Q: The target is lysozyme from Pseudomonadota, and the binder is a nanobody.
Target sequence: MLFGRKNKDIDIDQLREQLTFDEGKINEIYKDHLGYPTFGIGHLVLEGDPEYGLEVGTSVTEDRVVECFAKDVETVVEDCKKLHEGWEDYPQEVKQVIANMMFNMGLTRLSKFNKHNAALQCGDWPTAAIEGRDSRWYEQVTNRAERLMKRLEAL
Starting nanobody: QVQLQESGGGLVQAGGSLRLSCTASGRTFSDFAMGWFRQAPGKEREFVATVGPDGSWTDYADSVKGRFTISRDNAKNTVYLQMNSLKPEDTAVYYCAAGGGRPPRLAHQYDYWGQGTQVTVSS

Predicted starting complex, target first:
Amino acid sequence: MLFGRKNKDIDIDQLREQLTFDEGKINEIYKDHLGYPTFGIGHLVLEGDPEYGLEVGTSVTEDRVVECFAKDVETVVEDCKKLHEGWEDYPQEVKQVIANMMFNMGLTRLSKFNKHNAALQCGDWPTAAIEGRDSRWYEQVTNRAERLMKRLEAL
Amino acid sequence: QVQLQESGGGLVQAGGSLRLSCTASGRTFSDFAMGWFRQAPGKEREFVATVGPDGSWTDYADSVKGRFTISRDNAKNTVYLQMNSLKPEDTAVYYCAAGGGRPPRLAHQYDYWGQGTQVTVSS
């Protein structure tokens, strides 16, 4: 019904809390697992960022971390909508899982999860979990990936 | 499906050196960042050092910079921690870890852990 039309949009506060755990929150420049300069909640330092070229250990303000996270989430949600035509109608929990995976992998990599994506688009959450586990991504970040796939199974 | 086994711990006098090794079994060793963490009695497990999957970059806790060197040999599925100029405060159980999460300083980003090896530095 029209009353109580909350949660059609992804809950940004829920996503931030979960990504803060999964990505960590470090208010200084550090190297990620591939050696790329990163800060805040998993924000990759880009050539256009004022932090580009700064040394590991350089402090980053909380306000800057919040700003970068907000922009990164906007990009993530935009990319989720590109990947999933039916995005607006997905349950909140499914949106949370997809956005977390998108934040971790990016559009190019996640778009190649053909069977996983097809299962999501059919509303077959158990099959989406099976297919997500059948991935190199799952092997690389097993604990995070298993937490996400269990959330799909629980639907 | 990665099993990690540390070795090389022991008792050493302050100022001395030890070299820890950690051998991985299973697939995809070269896909993981490898880390060393340590835990002293009554304290939380703390980050010591990490090395990227291809060995091209490393990071260290401030407390060990200049004294410890992490390295890896992907042909032998082995990561090393060379510990020089040891101090009594380096006494801890040292754990090897493997994972692909960001940031590699955080323990929960590592999915696989060894059983630990005791390092004791006497004064």
Structures and outcomes alike are computed, not measured, so every effect discussed here is a likely but unverified prediction.

Q: Numbering runs sequentially along each chain. The first mutation is F32Y, in the binder's CDR1, where F32 packs against the target's Q140. Does F32Y leave predicted binding unchanged?

A: Yes, roughly unchanged, so the start remains the running best. Y32 swaps the packing on Q140 for a side-chain hydrogen bond to the backbone of the target's E139. Tyrosine is phenylalanine plus a hydroxyl, so one modest contact probably replaces another.

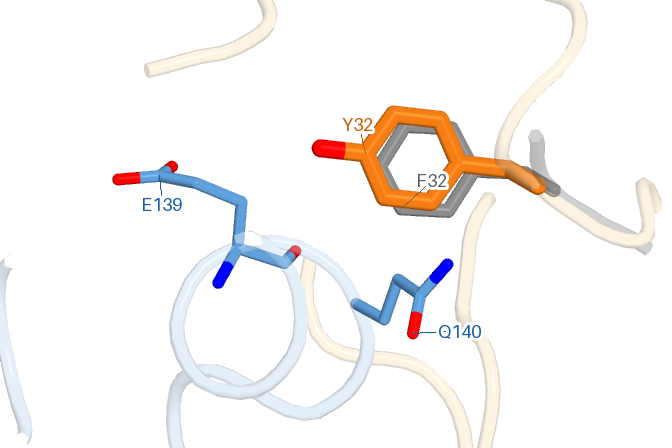
Close-up of F32Y, with the old side chain in gray, the new one in orange, and the target's E139 and Q140 in blue. The close-ups each come from a single predicted structure, whose polar contacts are dashed; the discussion ignores those that don't recur across predictions.

Q: Next is P104A, in CDR3. P104 packs on the target's Y30, D32 and H33. What happens to binding of the target when the binder carries P104A?

A: Binding is predicted to deteriorate, and the mutation is dropped. A104 keeps only slight contact with H33. The binder's R102 picks up a salt bridge with D32 and a hydrogen bond to the backbone of N104, but that doesn't make up the loss. Alanine is probably too small to cover the surface proline covered.

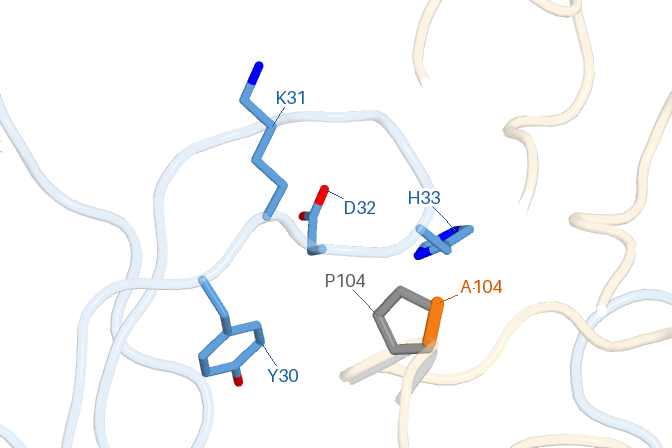
Close-up of P104A beside the target's Y30, K31, D32 and H33.

Q: Now four mutations together: T28V in CDR1, and G101A, R102W and Y112F in CDR3. In the running best, T28 grazes the target's E139, and G101 grazes H33 and V141. R102 forms a salt bridge with E23, packs on D32 and H33, and hydrogen-bonds to the backbone of F103. Y112 hydrogen-bonds to T142. Is binding to the target enhanced by this variant?

A: No, it is predicted to be strongly diminished, and the running best stands. The model no longer settles on a placement for the binder, so there are no new contacts to trust. Tryptophan can't replace arginine's charge opposite E23, which may contribute, but four changes arrive at once and none can be singled out.

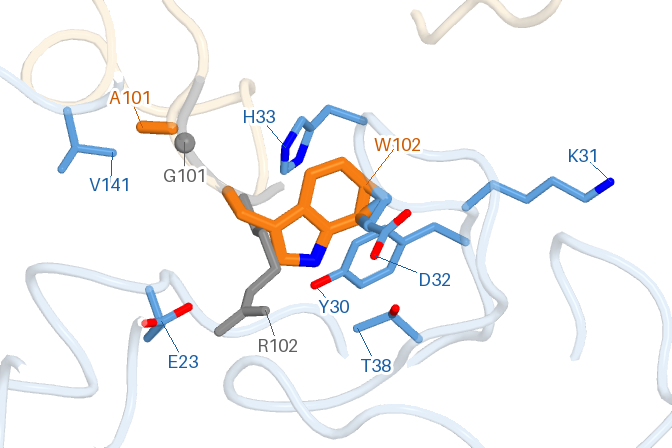
Close-up of R102W and G101A with the target's E23, Y30, K31, D32, H33, T38 and V141.

Q: The next round combines G52R in CDR2 with G99S, R102H and L106H in CDR3. G52 lightly touches the target's H33, G99 lightly touches Q140, and L106 lightly touches G24 and I26. R102 has the contacts just described. Summarise the binding consequence for the target.

A: Much reduced binding, by prediction, so nothing is carried forward. Again the modelled complex has no dependable arrangement. Histidine is shorter than arginine and mostly uncharged at neutral pH, so a weakened pairing with E23 is one possible reason, though the other three mutations could matter as much.

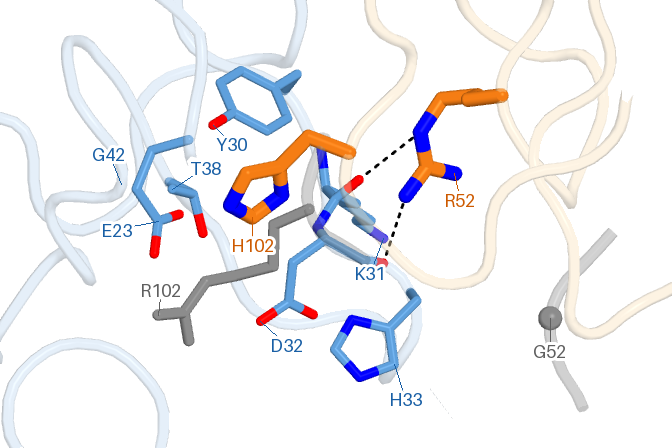
Close-up of R102H and G52R with the target's E23, Y30, K31, D32, H33, T38 and G42.

Q: G100A comes alone, in CDR3. G100 uses its backbone to hydrogen-bond with the target's H33 and with the backbone of Q140. Does G100A leave predicted binding unchanged?

A: No, predicted binding goes up, and G100A joins the running best. A100 keeps the backbone bond to H33 and now packs on Q140, in place of the backbone bond there. Elsewhere, the binder's D31 also packs on Q140, and Y112 gains a hydrogen bond to the backbone of E139. The small methyl group probably adds contact without crowding.

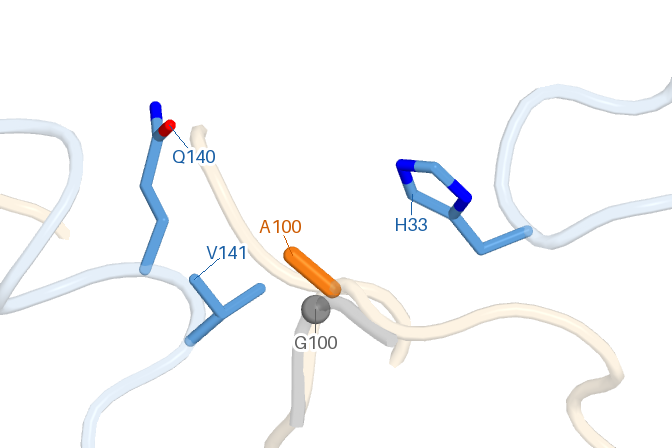
Close-up of G100A with the target's H33, Q140 and V141.

Q: Two mutations follow: G52S in CDR2 and P103S in CDR3. G52 has slight contact with the target's H33, while P103 packs on I26 and Y30. What happens to binding of the target when the binder carries both?

A: Binding is predicted to improve, and both are kept. S103 hydrogen-bonds to Y30 and to the backbone of E23, while S52 lightly touches H33 and L34. R102 gains hydrogen bonds to the backbones of F103 and N104, though the binder's W57 loses its contacts with D32 and H33. Serine's hydroxyl can form bonds that proline's side chain can't, a plausible reason, but the two mutations aren't separated.

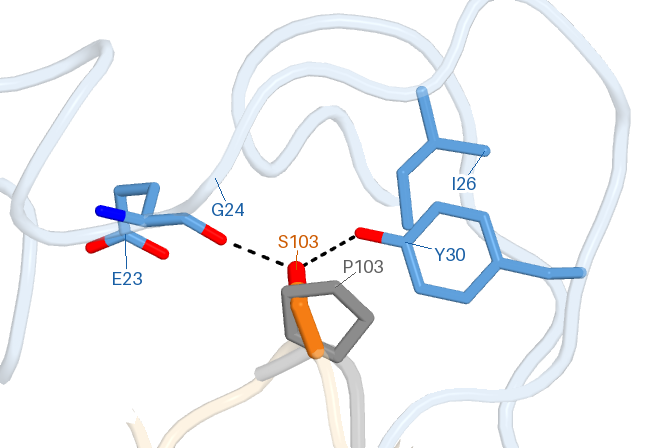
Close-up of P103S with the target's E23, G24, I26 and Y30.

Q: D111W is next, near the end of CDR3. D111 packs on the target's V141, T142 and N143, and hydrogen-bonds to the side chain of N143 and the backbones of T142 and N143. Is binding to the target enhanced by the D111W variant?

A: No, it is predicted to be greatly diminished, and D111 stays. The binder has no reliable modelled position left. With a single mutation, the loss traces to this site: a bulky aromatic probably can't stand in for a small acid that makes several hydrogen bonds.

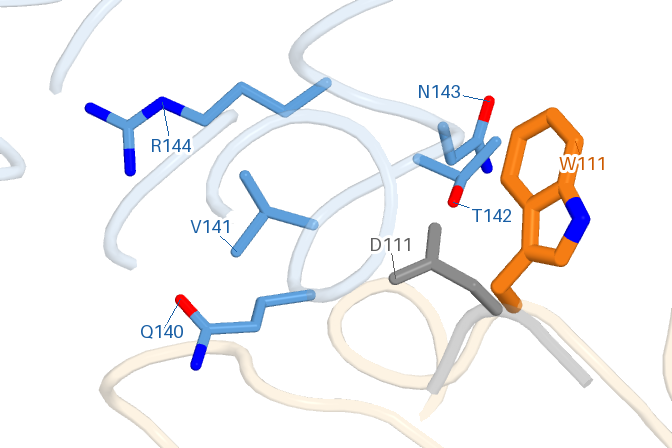
Close-up of D111W with the target's Q140, V141, T142, N143 and R144.

Q: F32Y returns, now paired with H108N in CDR3. F32 packs on the target's Q140. H108 packs on F21 and hydrogen-bonds to its backbone. Summarise the binding consequence of this variant for the target.

A: Essentially unaltered binding, as modelled, so the pair isn't adopted. Y32 packs on Q140 and bonds to the backbone of E139. N108 keeps the bond to F21's backbone but loses the packing. Both replacements are polar and can hydrogen-bond, which probably keeps the balance level.

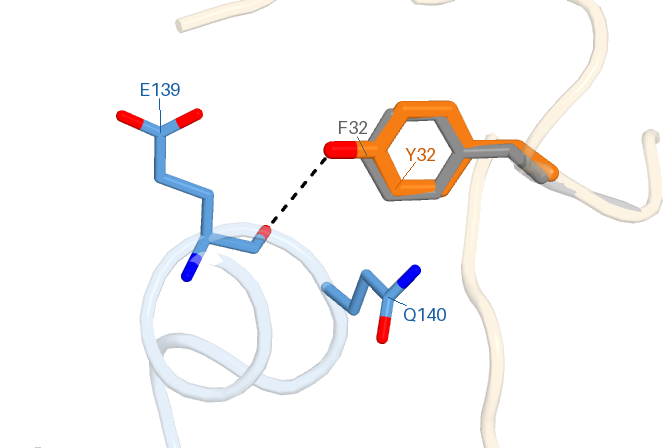
Close-up of F32Y with the target's E139 and Q140.

Q: Four mutations again: D31E and F32M in CDR1, P104F and Y112Q in CDR3. D31 forms a salt bridge with the target's R136, F32 packs on Q140, and P104 packs on D32 and H33. Y112 hydrogen-bonds to T142 and the backbone of E139. Does this variant leave predicted binding unchanged?

A: No, predicted binding falls sharply, and the running best is kept. No trustworthy set of contacts remains. D31E even preserves the negative charge, so charge loss isn't the explanation, and the round can't say which mutation does the damage.

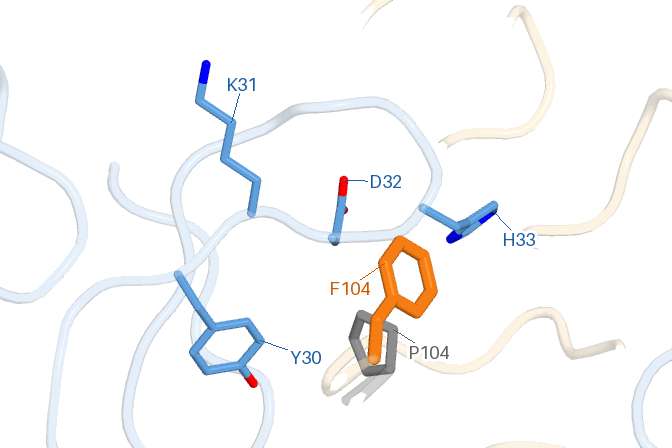
Close-up of P104F with the target's Y30, K31, D32 and H33.

Q: The next pair is F32H and R102Y. F32 packs on the target's Q140. R102 forms a salt bridge with E23, packs on E23 and N104, and hydrogen-bonds to the backbones of F103 and N104. What happens to binding of the target when the binder carries both?

A: Binding is predicted to deteriorate badly, and neither is kept. Here the contacts can still be read: H32 only skims E139 and Q140, while Y102 packs on E23 and H33 and bonds to N104's backbone. The binder's G101 gains a backbone bond to H33. Uncharged tyrosine can't form the salt bridge with E23, a likely factor, though F32H may share the blame.

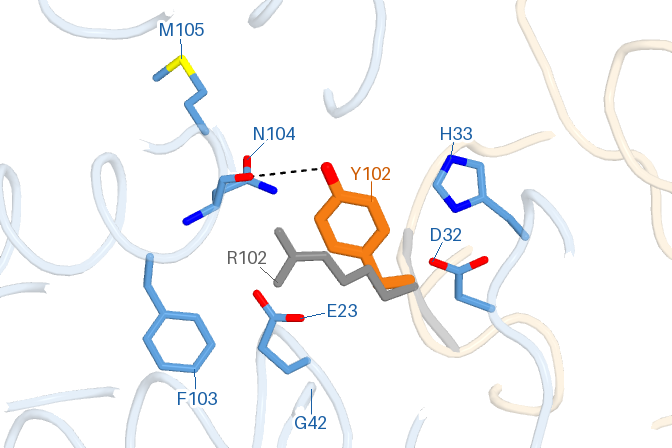
Close-up of R102Y with the target's E23, D32, H33, G42, F103, N104 and M105.

Q: Now F32Y and H108N come together with P53T and W57S, both in CDR2. F32 and H108 have the same contacts as when they were last paired. P53 packs on the target's L34, and W57 packs on K31 and G35. Is binding to the target enhanced by this variant?

A: Yes, it is predicted to be enhanced, and all four mutations are carried forward. T53 forms a backbone-to-backbone hydrogen bond with H33 and packs on H33 and L34. S57 just grazes K31 and G35. Y32 and N108 behave as before, while the binder's A33 now packs on H33 and P104 on Y30. Since F32Y with H108N was neutral, the gain probably depends on P53T, W57S or both; threonine's backbone is freer to hydrogen-bond than proline's.

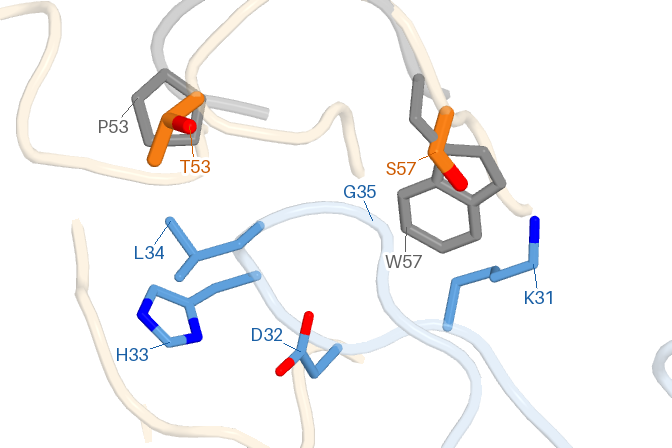
Close-up of P53T and W57S with the target's K31, D32, H33, L34 and G35.

Q: Y112F is tried alone. Y112 hydrogen-bonds to the target's T142 and to the backbone of E139. Summarise the binding consequence of the Y112F variant for the target.

A: Binding is predicted to be about unaltered, and Y112 stays. F112 loses both hydrogen bonds and only brushes E139 and T142. The hydroxyl's bonds therefore seem to contribute little overall.

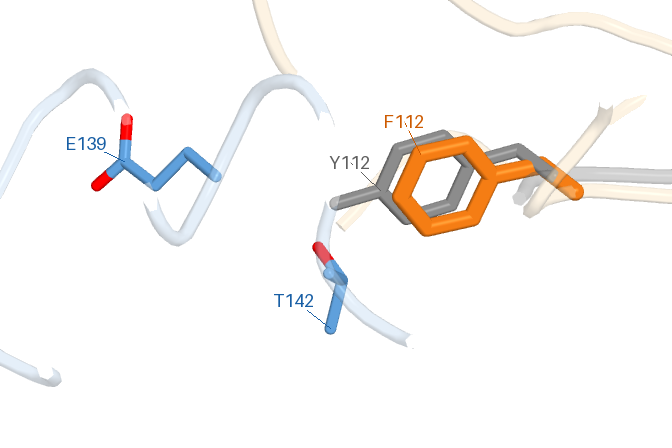
Close-up of Y112F with the target's E139 and T142.

Q: The next four are D31G, A33W, A100V and R102L. D31 pairs with the target's R136 and also bonds to and packs on Q140. A33 packs on H33. A100 packs on Q140 and makes its backbone bond to H33. R102 keeps its salt bridge with E23, its packing on E23 and N104, and its bonds to the backbones of G42, F103 and N104. Does this variant leave predicted binding unchanged?

A: No, predicted binding drops heavily, and all four are rejected. The model finds no convincing way to seat the binder. D31G and R102L remove both charged partners of R136 and E23, a likely contribution, but the larger side chains at 33 and 100 can't be excluded.

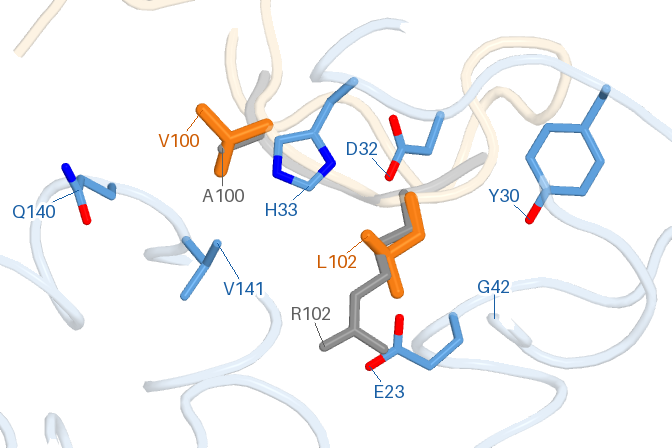
Close-up of R102L and A100V with the target's E23, Y30, D32, H33, G42, Q140 and V141.

Q: P104K and Y112L come together. P104 packs on the target's Y30 and D32, and Y112 has the two hydrogen bonds already described. What happens to binding of the target when the binder carries both?

A: Binding is predicted to deteriorate, and the running best is unchanged. K104 packs on D32 and H33 and bonds to the backbones of K31 and D32, but L112 has no lasting contact with the target. R102 shifts its packing from E23 to D32. These contacts don't show which mutation is responsible.

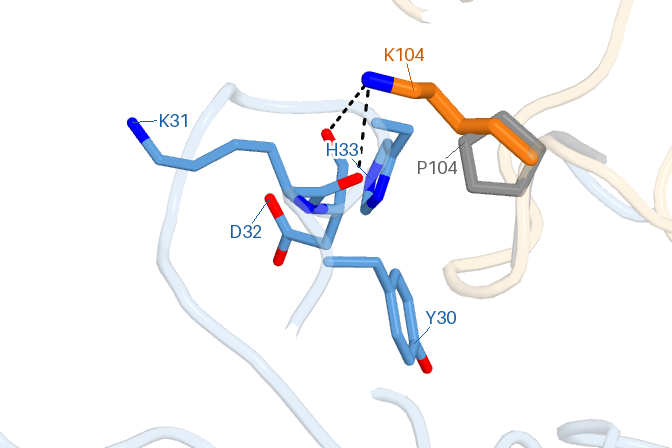
Close-up of P104K with the target's Y30, K31, D32 and H33.

Q: D111 is changed again, this time to lysine: D111K. D111 still packs on the target's V141, T142 and N143, with its hydrogen bonds to T142 and N143. Is binding to the target enhanced by the D111K variant?

A: No, it is predicted to be severely diminished, so D111 remains. The binder's placement is lost, as with D111W. Lysine is longer and carries the opposite charge, so it probably can't take over the aspartate's hydrogen bonds.

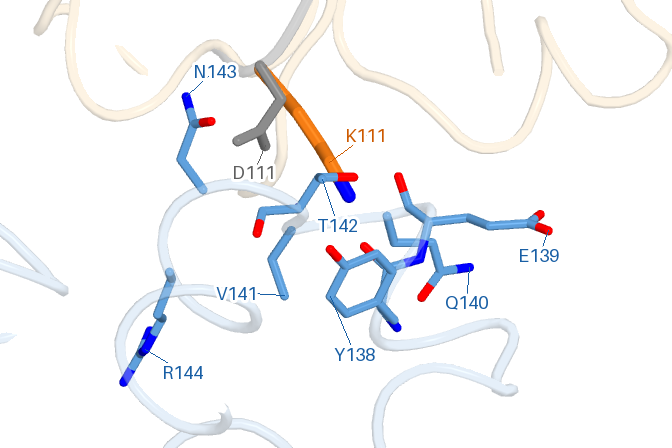
Close-up of D111K, laid onto the earlier design's pose, with the target's Y138, E139, Q140, V141, T142, N143 and R144.

Q: T53A is in CDR2. T53 shares a backbone-to-backbone hydrogen bond with the target's H33 and packs on H33 and L34. Summarise the binding consequence of the T53A variant for the target.

A: Practically unaltered binding, by prediction, and T53 is retained. A53 keeps the backbone bond but loses the packing, so the threonine side chain itself probably adds little.

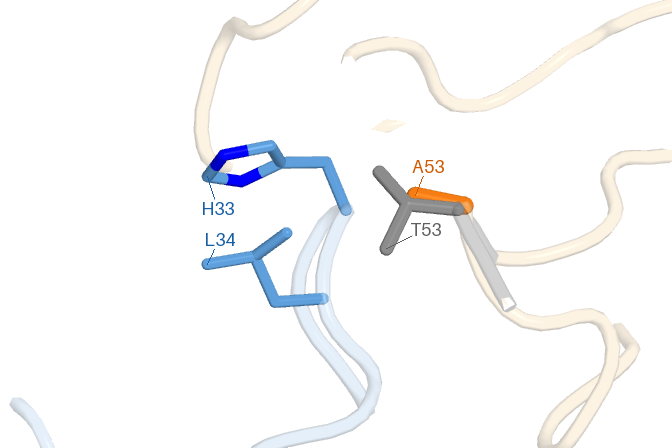
Close-up of T53A with the target's H33 and L34.

Q: Which design finishes as the best?

A: The one formed when P53T and W57S joined F32Y and H108N, on top of G100A, G52S and P103S. It is predicted to bind far better than the start.
Final nanobody: QVQLQESGGGLVQAGGSLRLSCTASGRTFSDYAMGWFRQAPGKEREFVATVSTDGSSTDYADSVKGRFTISRDNAKNTVYLQMNSLKPEDTAVYYCAAGAGRSPRLANQYDYWGQGTQVTVSS

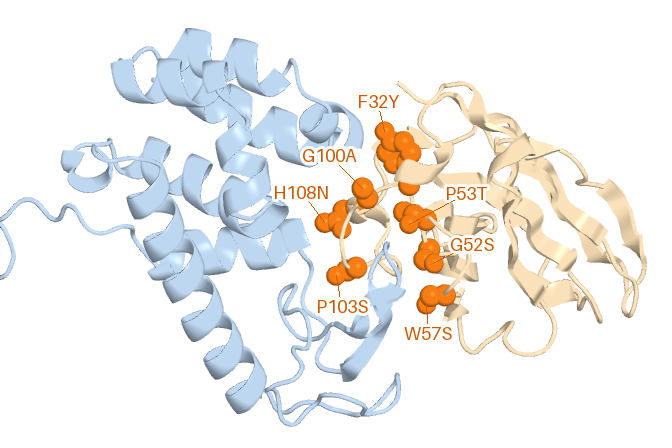
The whole final complex, with the target in pale blue, the binder in pale orange, and the side chains that differ from the start as orange spheres.

Q: What does this target want from a binder?

A: The predictions most firmly favor a small acid at 111, facing the target's V141, T142 and N143: tryptophan and lysine each fail there alone. They also favor arginine at 102, opposite E23, and aspartate at 31, opposite R136. Every round that changes either does far worse, though always with other mutations present.

P104 is worth keeping against Y30 and D32. Alanine alone weakens predicted binding, and phenylalanine and lysine appear only in losing combinations. At 100, alanine helps beside H33 and Q140; valine is in a failed group, so bulk there is a risk rather than a proven fault.

Serine at 103 suits the polar spots at E23 and Y30, although it arrives with G52S. At 53, the backbone bond to H33 seems to matter more than the side chain. W57 can give way to serine in the right company.

Some sites are forgiving: 32 accepts phenylalanine or tyrosine, 112 accepts tyrosine or phenylalanine, and 108 accepts histidine or asparagine. Above all, avoid giving up the charged and hydrogen-bonding anchors for bulk or grease.